The target is a putative esterase/lipase from Robiginitalea.

Target sequence: MSDHEPEYPTEKSVSYTTREPYFTLGNPHLGAGNTWIVFHGIGQLARFFLRNFNHLDLTRNYVLAPQAPSLYYTSDTYDRVGASWLTRENTQGHMENLLAYLDVMAAEEGLKDCNNLIAFGYSQGVSVLCRWVARRRITCRRIVLYAGRIPEELRPADFEHLPEGCRVELYHGDSDPMADKWGRKELADHARKVFGSRLEIINYRGGHELQRKWIREK

Starting minibinder: SDDDDDDDNRQIEAIMDRMAAMLDKSDGEEAENLRSMLRNIRRNRGSMSKEEIQDRLFMLYEIMVSDPELSNEEDREKLTELLRAFMKS

The two are predicted to dock like this:
Amino acid sequence: MSDHEPEYPTEKSVSYTTREPYFTLGNPHLGAGNTWIVFHGIGQLARFFLRNFNHLDLTRNYVLAPQAPSLYYTSDTYDRVGASWLTRENTQGHMENLLAYLDVMAAEEGLKDCNNLIAFGYSQGVSVLCRWVARRRITCRRIVLYAGRIPEELRPADFEHLPEGCRVELYHGDSDPMADKWGRKELADHARKVFGSRLEIINYRGGHELQRKWIREK
Amino acid sequence: SDDDDDDDNRQIEAIMDRMAAMLDKSDGEEAENLRSMLRNIRRNRGSMSKEEIQDRLFMLYEIMVSDPELSNEEDREKLTELLRAFMKS
């Protein structure tokens, strides 16, 4: 009879320096224009996601798109690469790496000194945006949460650093099957709890798609 | 039941047929890559659970409706209708 249990592997880790891309539309400007940081959805690439922003006046709008760090083939013929921000494996460690990447990108682009930063998240990108702004205390003039969820662990205190004038917009399509699955009342209630008087909720006619008319200067 | 499985199969086929039609109207690198992804789902669906098929179809849906070069408003509305019906079944 066996009196032996199987051995489990030991996790070890190491730190190293990496280079990660991000993509831009337009050019940096002095003062009066907008700088956007935009977070794509699951399986997307930043260079394609930026097509949603190319109707903006790029003499007044500079758009930055970080690239989700987990690249993978989306087919068994190796024809397509997609990207994911996070997975269920080692989520906390990957979150810290993701936030560090965003911090370095933000420093490179001088976002701490930006008076007109707009943070825009689509779908899964909403959760990344919210966590970065909360945990790194990023100052924004405007936050756009499009077709996604605010992480359940976040509290009003996590956003007390935001300027008094910072507005938060939450968009969901009235026929979006993901909003139905997540629970529309629960989504709205949590958003109101977290953002309070900053919040405007927009229920547009449509599904999960990103409608260009809602990607706008205000 | 066998009737429920047949309904799911018809809904999945309707979604994939719509996606294929939308992609056939599109040119470019992303459209070609998404056609390959869709063929993969068709080829392997017999070994996939309903949940796995849902996950892959939702990823395709999100990519296609969030890229202005892959869909117009009418296509997005129809695909959304199909996805909503599938989620309710």

All structures and binding outcomes here are computed predictions, with no experiment behind them.

## Step 1: positions 30 and 68

The binder's replacements are E to L at position 30 and P to E at position 68. In helix 2, E30 packs on target F48 and forms a salt bridge with target R80, while loop residue P68 rests on target R51. Relative to the starting design, this variant is predicted to bind about the same.

L30 keeps F48 but loses the bridge, and E68 makes a new one with target R212, so gain and loss may cancel. The starting design remains the template, the best so far, on which the next step builds.

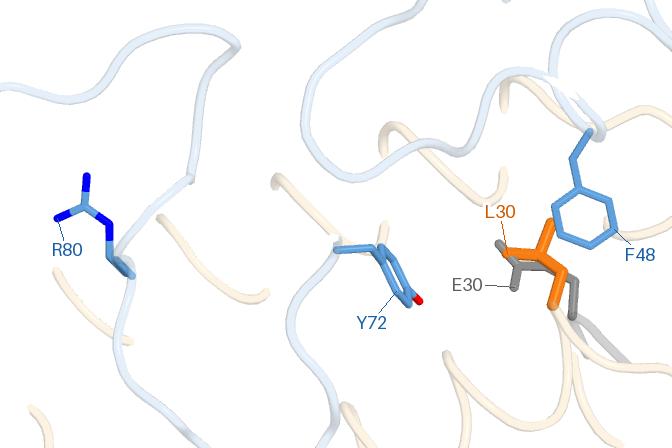
E to L at position 30 near target F48, Y72 and R80, with the old side chain gray, the new one orange and target residues blue. Dashes in these pictures mark polar contacts in a single prediction; the text follows the consensus of the predictions, so the two can differ.

## Step 2: positions 37 and 76

Next come M to Q at position 37, which touches target T74, and R to N at position 76, in helix 4 against target E209. The predicted verdict on binding: greatly improved.

Both new residues keep those partners. Elsewhere, binder M59 meets target I42, and binder V65 gains a backbone-to-backbone hydrogen bond with target L210. Helix 3 may be seating better, though neither replacement can be credited alone. This becomes the template.

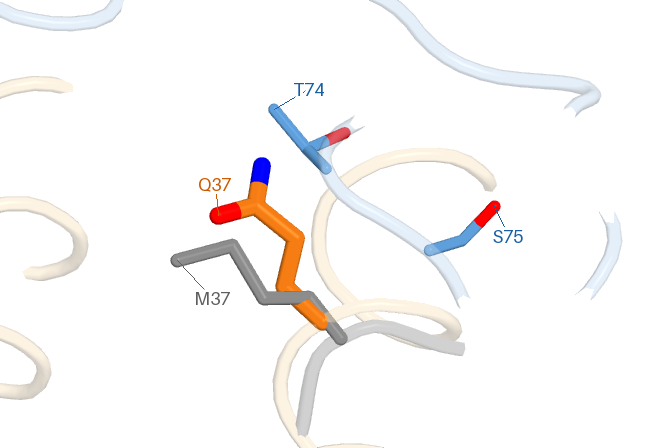
M to Q at position 37, with target T74 and S75.

## Step 3: positions 37, 58 and 65

This step combines Q to H at position 37, F to L at 58 and V to K at 65. Q37 touches target T74. In helix 3, F58 lies against target M178 and H208, and V65 against E209 and L210. If you make these replacements, predicted binding goes down sharply.

No reliable complex emerges. Losing the aromatic ring at 58 or the compact valine at 65 could unsettle helix 3, but that is conjecture. The template stays.

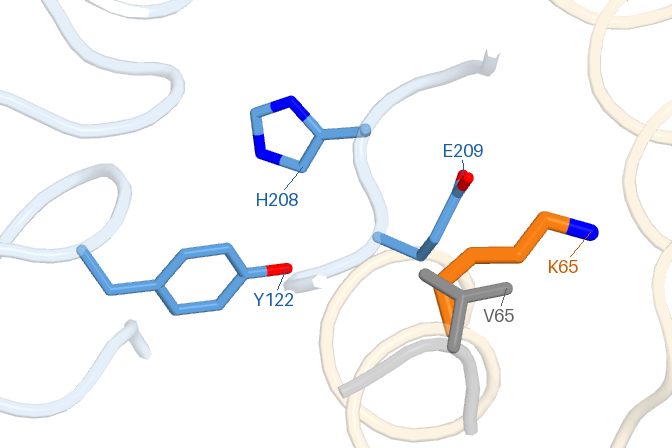
V to K at position 65, with target Y122, H208 and E209.

## Step 4: positions 43, 61, 62 and 76

The replacements are R to L at position 43, Y to F at 61, E to P at 62 and N to R at 76. R43 pairs with target D76, Y61 hydrogen-bonds to the target's H208 backbone, E62 bonds to target I42, S123 and H208, and N76 touches target E209. I'd call this set a heavy loser for predicted binding.

The model cannot place the binder with confidence. Leucine lacks the charge, phenylalanine lacks the hydroxyl, and proline tends to break helices, so several causes are plausible. None is kept.

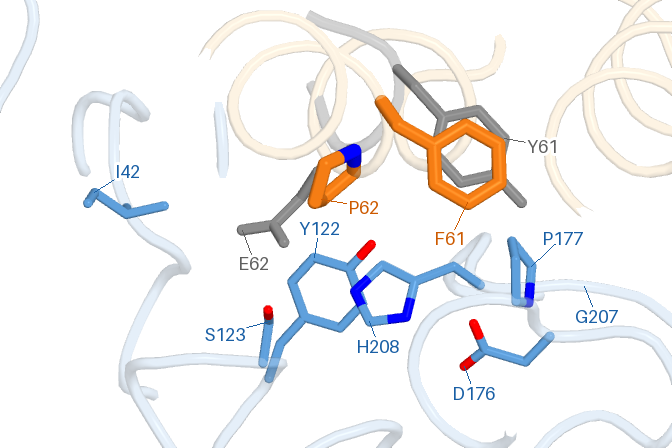
E to P at position 62 and Y to F at 61, with target I42, Y122, S123 and H208 among the residues drawn.

## Step 5: positions 30, 36, 40 and 56

Here we try E to Q at position 30, S to A at 36, N to S at 40 and R to K at 56. In this template, E30 only grazes target F48, S36 brushes target S75 and D79, and N40 brushes target T74. R56 has no lasting partner. Next to the template, the variant is predicted to bind better.

Q30 packs on F48, A36 on target R80, and S40 on S75 while bonding to the target's D76 backbone. K56 stays free. Binder N33 and N44 gain hydrogen bonds to R80 and D76, respectively. Small side chains may let helix 2 settle closer to this loop. All four carry forward.

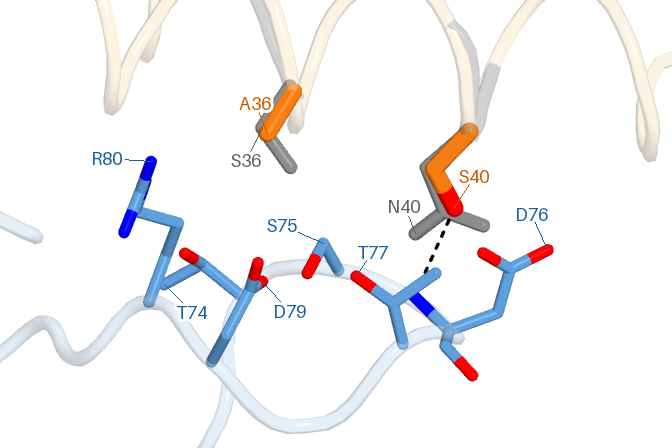
S to A at position 36 and N to S at 40, with target T74 through T77, D79 and R80.

## Step 6: positions 39, 59 and 62

This step makes R to G at position 39, M to V at 59 and E to Q at 62. R39 has no steady partner, M59 touches target I42 and G43, and E62 hydrogen-bonds to target I42, Y122, S123 and H208. Relative to the template, this variant is predicted to bind better.

G39 stays off the target and V59 keeps I42. Q62 gives up the H208 bond, keeps the rest and adds packing on target G41. Binder A36 also gains a backbone bond to target S75. A neutral amide, able to donate and accept hydrogen bonds, may suit this enclosed site better than a charge. The trio becomes the template.

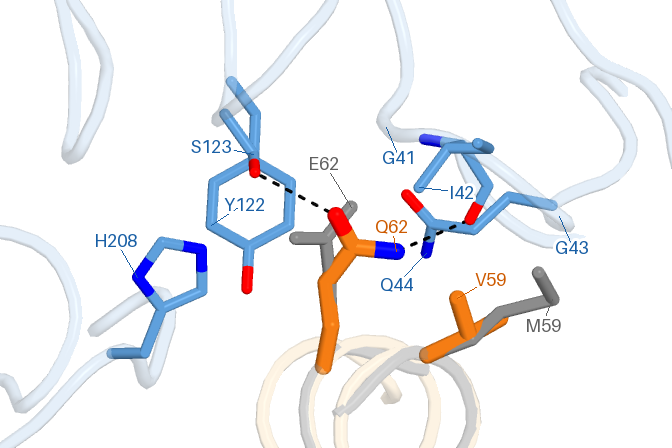
E to Q at position 62 and M to V at 59, with target G41 through Q44, Y122, S123 and H208.

## Step 7: positions 29, 40 and 43

The replacements are E to Q at position 29, S to I at 40 and R to K at 43. E29 forms a salt bridge with target R47, S40 bonds to the target's D76 backbone, and R43 pairs with D76's charge. The computed verdict on binding: worsened.

K43 preserves its bridge, but Q29 loses the one to R47, and I40 packs without hydrogen bonding. Binder A36 and N44 also lose their bonds, suggesting a looser helix 2. The template is unchanged.

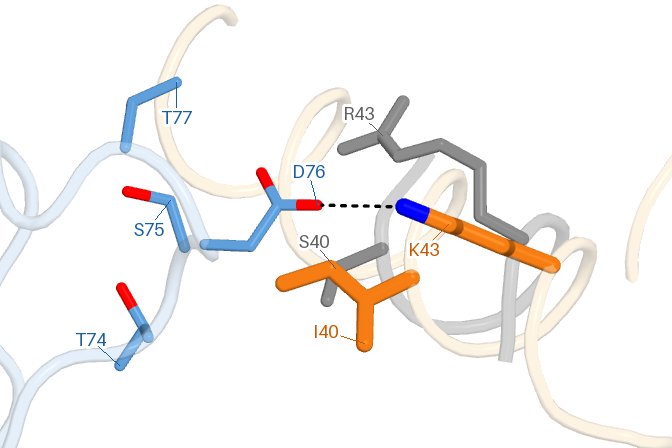
S to I at position 40 and R to K at 43, with target T74 through T77.

## Step 8: positions 37, 40, 43 and 63

Now we take Q to L at position 37, S to Q at 40, R to H at 43 and I to H at 63. On the target, Q37 contacts T74, S40 contacts S75 and D76, R43 bridges to D76, and I63 covers G43 and Q44. With these replacements, expected binding falls steeply.

L37 and H43 hardly reach their partners, and Q40 loses the backbone bond. H63 gains one to target G43, apparently too little to offset the weakened grip on the loop. We keep the template.

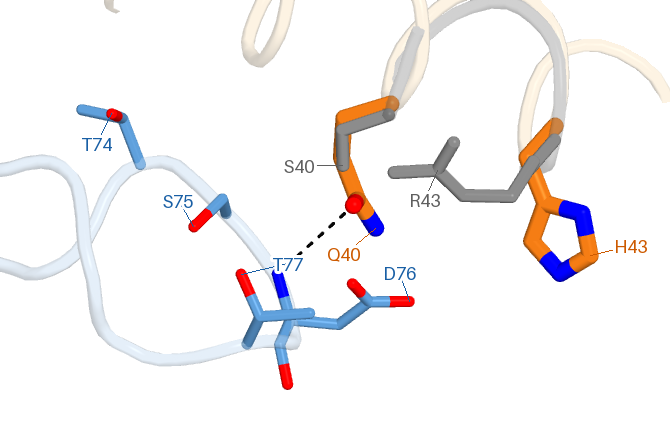
S to Q at position 40 and R to H at 43, with target T74 through T77.

## Step 9: positions 30, 40, 59 and 64

This step tries Q to N at position 30, S to N at 40, V to M at 59 and M to I at 64. Q30 touches target F48, S40 target S75 and D76, and V59 target I42, while M64 has no regular contact. I'd call the combination a major predicted loss for binding.

The new residues keep those contacts, and M59 adds target G43. Elsewhere, binder N33 switches bonding partners, A36 loses target S75 and Q62 stops packing on target H208. These mixed shifts do not explain so large a drop. The set is discarded.

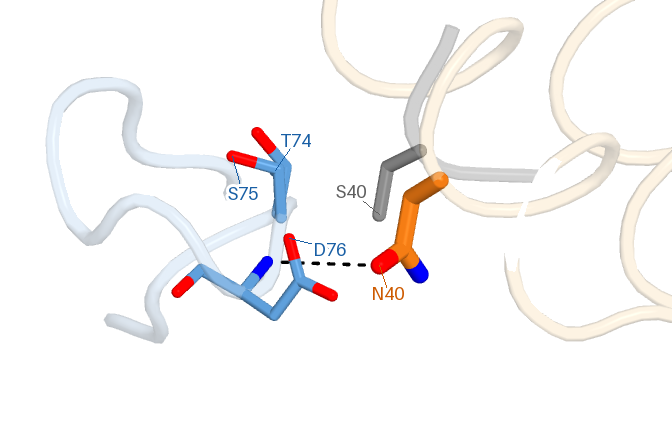
S to N at position 40, with target T74, S75 and D76.

## Step 10: positions 65 and 84

The pair here is V to Y at position 65 and R to I at 84. V65 sits by target E209 and L210. In helix 4, R84 packs on target S175 and P177 and bridges to D180, though it lies near the like-charged R184. Next to the template, this variant is modelled to bind far worse.

Its placement is uncertain. Tyrosine may crowd the site at 65, and isoleucine cannot pair with D180. The template stands.

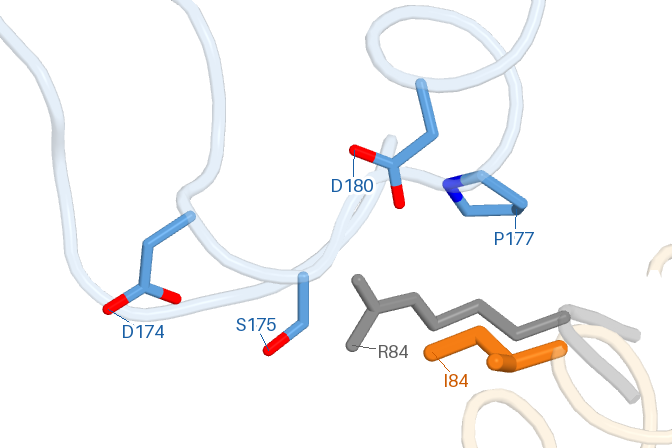
R to I at position 84, with target D174, S175, P177 and D180.

## Step 11: positions 33, 36, 61 and 62

We make N to D at position 33, A to L at 36, Y to R at 61 and Q to E at 62. N33 and A36 touch target R80, Y61 holds target H208, and Q62 bonds to target I42, Y122 and S123. Relative to the template, this variant is expected to bind much worse.

No trustworthy binding mode appears. Earlier templates accommodate E62, so bulk at 36 or the lost ring at 61 seem likelier causes, though neither is isolated. Nothing carries forward.

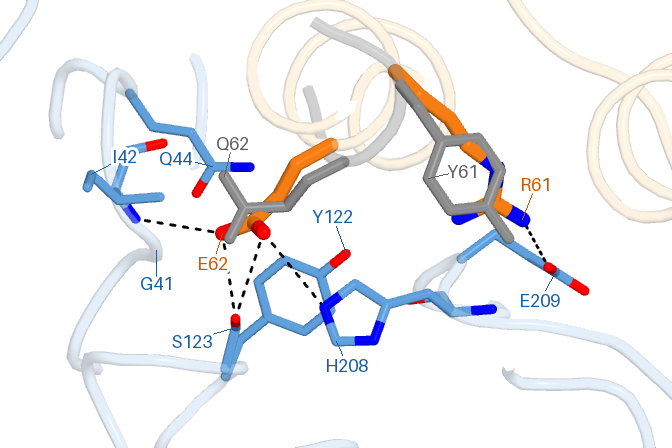
Q to E at position 62 and Y to R at 61, with target I42, Y122, S123 and H208 among the residues drawn.

## Step 12: positions 32 and 66

The replacements are E to W at position 32, which skims target R80, and S to T at 66, which hydrogen-bonds to target Q44 and N52 and packs on Y122. The predicted verdict on binding: worsened.

T66 keeps those contacts and adds target L210, while W32 finds no stable partner. Binder N33 loses its bond to R80, and A36 loses R80 and target S75, so the cost may lie in helix 2. The template is retained.

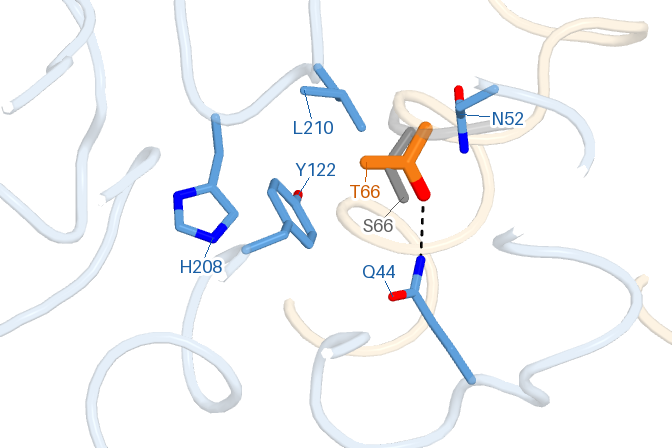
S to T at position 66, with target Q44, N52, Y122, H208 and L210.

## Step 13: positions 36, 40, 58 and 66

Next are A to Q at position 36, S to N at 40, F to M at 58 and S to N at 66. On the target, A36 meets S75 and R80, S40 meets S75 and D76, F58 meets M178 and H208, and S66 bonds to Q44 and N52. If you make these replacements, computed binding drops a long way.

Q36 loses R80, N40 scarcely reaches D76, and M58 trades H208 for target P177. N66 bonds to target Y122 and L210 instead. Larger residues at 36, 40 and 66 plausibly disturb a close fit. The template stays.

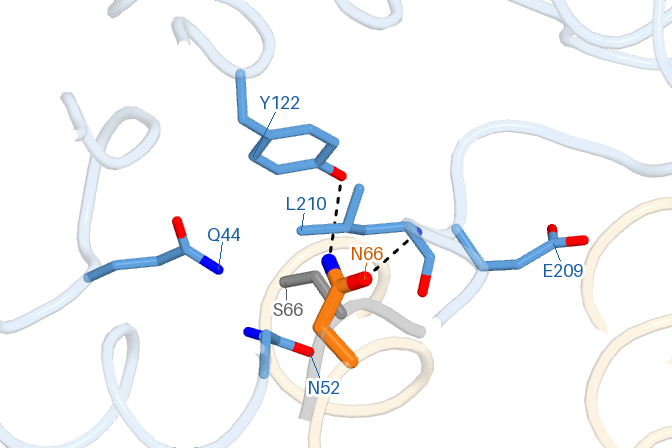
S to N at position 66, with target Q44, N52, Y122, E209 and L210.

## Step 14: positions 29, 37, 62 and 87

This step makes E to Q at position 29, Q to I at 37, Q to M at 62 and M to A at 87. E29 bridges to target R47, Q37 touches target T74, Q62 bonds to target I42, Y122 and S123, and M87 rests on target P177. I'd call this a large setback for predicted binding.

I37 keeps T74, but Q29 loses the bridge and A87 loses contact. M62 fills its site without hydrogen bonding, suggesting that shape alone is insufficient there. All four are dropped.

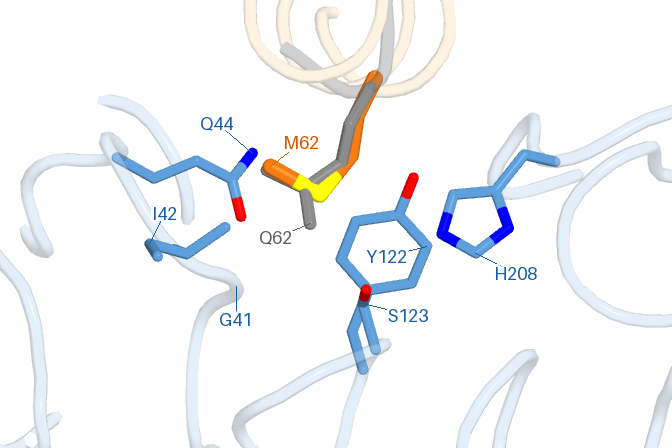
Q to M at position 62, with target G41, I42, Q44, Y122, S123 and H208.

## Step 15: positions 36, 37 and 61

Here we try A to K at position 36, Q to R at 37 and Y to Q at 61. A36 contacts target S75 and R80, Q37 target T74, and Y61 target H208. Next to the template, the variant is expected to bind far worse.

K36 gains a salt bridge with target D79 but puts positive charge beside R80. R37 bonds to target Y72, while Q61 only grazes H208. Repulsion and lost tyrosine contacts may outweigh the new bonds. The template holds.

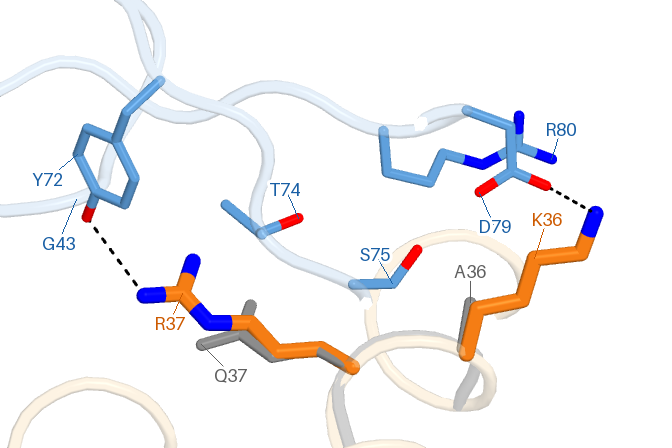
A to K at position 36 and Q to R at 37, with target Y72, T74, D79 and R80 among the residues drawn.

## Step 16: positions 37, 66, 76 and 80

The replacements are Q to R at position 37, S to E at 66, N to L at 76 and T to E at 80. On the target, Q37 touches T74, S66 bonds to Q44 and N52, N76 touches E209, and T80 touches S175. Relative to the template, this variant is predicted to bind much worse.

The prediction settles on no dependable arrangement. Glutamate may be too large and charged for the site at 66, but the cause is unresolved. The template is kept.

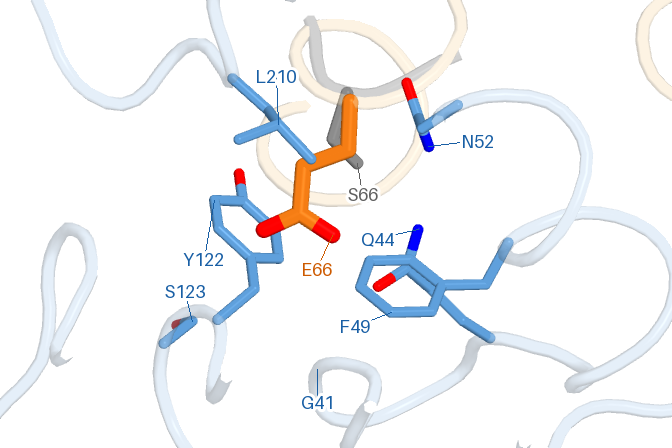
S to E at position 66, laid onto the template's pose, with target Q44, N52, Y122 and L210 among the residues drawn.

## What the predictions favor

The best design comes from step 6 and includes the replacements of steps 2 and 5. It has a confidently modelled interface and is predicted to bind far better than the start.

Final minibinder: SDDDDDDDNRQIEAIMDRMAAMLDKSDGEQAENLRAQLGSIRRNRGSMSKEEIQDKLFVLYQIMVSDPELSNEEDNEKLTELLRAFMKS

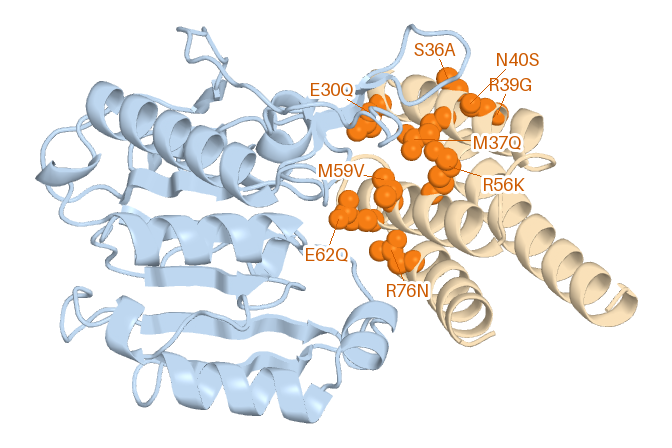
The whole final complex, with the target pale blue, the binder pale orange and side chains that differ from the start as orange spheres.

Since replacements always come in groups, each preference is an inference. In binder helix 3, the predictions favor a hydrogen-bonding side chain at 62, preferably glutamine, facing target I42, Y122 and S123. Around it, they favor aromatic F58 and Y61 against target H208, compact V59 and V65, hydrophobic I63, and a small serine at 66 for target Q44 and N52.

Along helix 2, they favor small A36 and S40 and polar N33, Q37 and N44 against the target loop from T74 to R80, with Q30 on target F48. Helix 4 contributes N76 by target E209 and M87 on target P177. Salt bridges ring the interface, pairing binder E29, R43, E69 and R84 with target R47, D76, R51 and D180, respectively.

The predictions argue against adding bulk at 36, 40, 65 or 66, removing the rings at 58 and 61, placing proline or a purely hydrophobic residue at 62, and neutralizing E29, R43 or R84.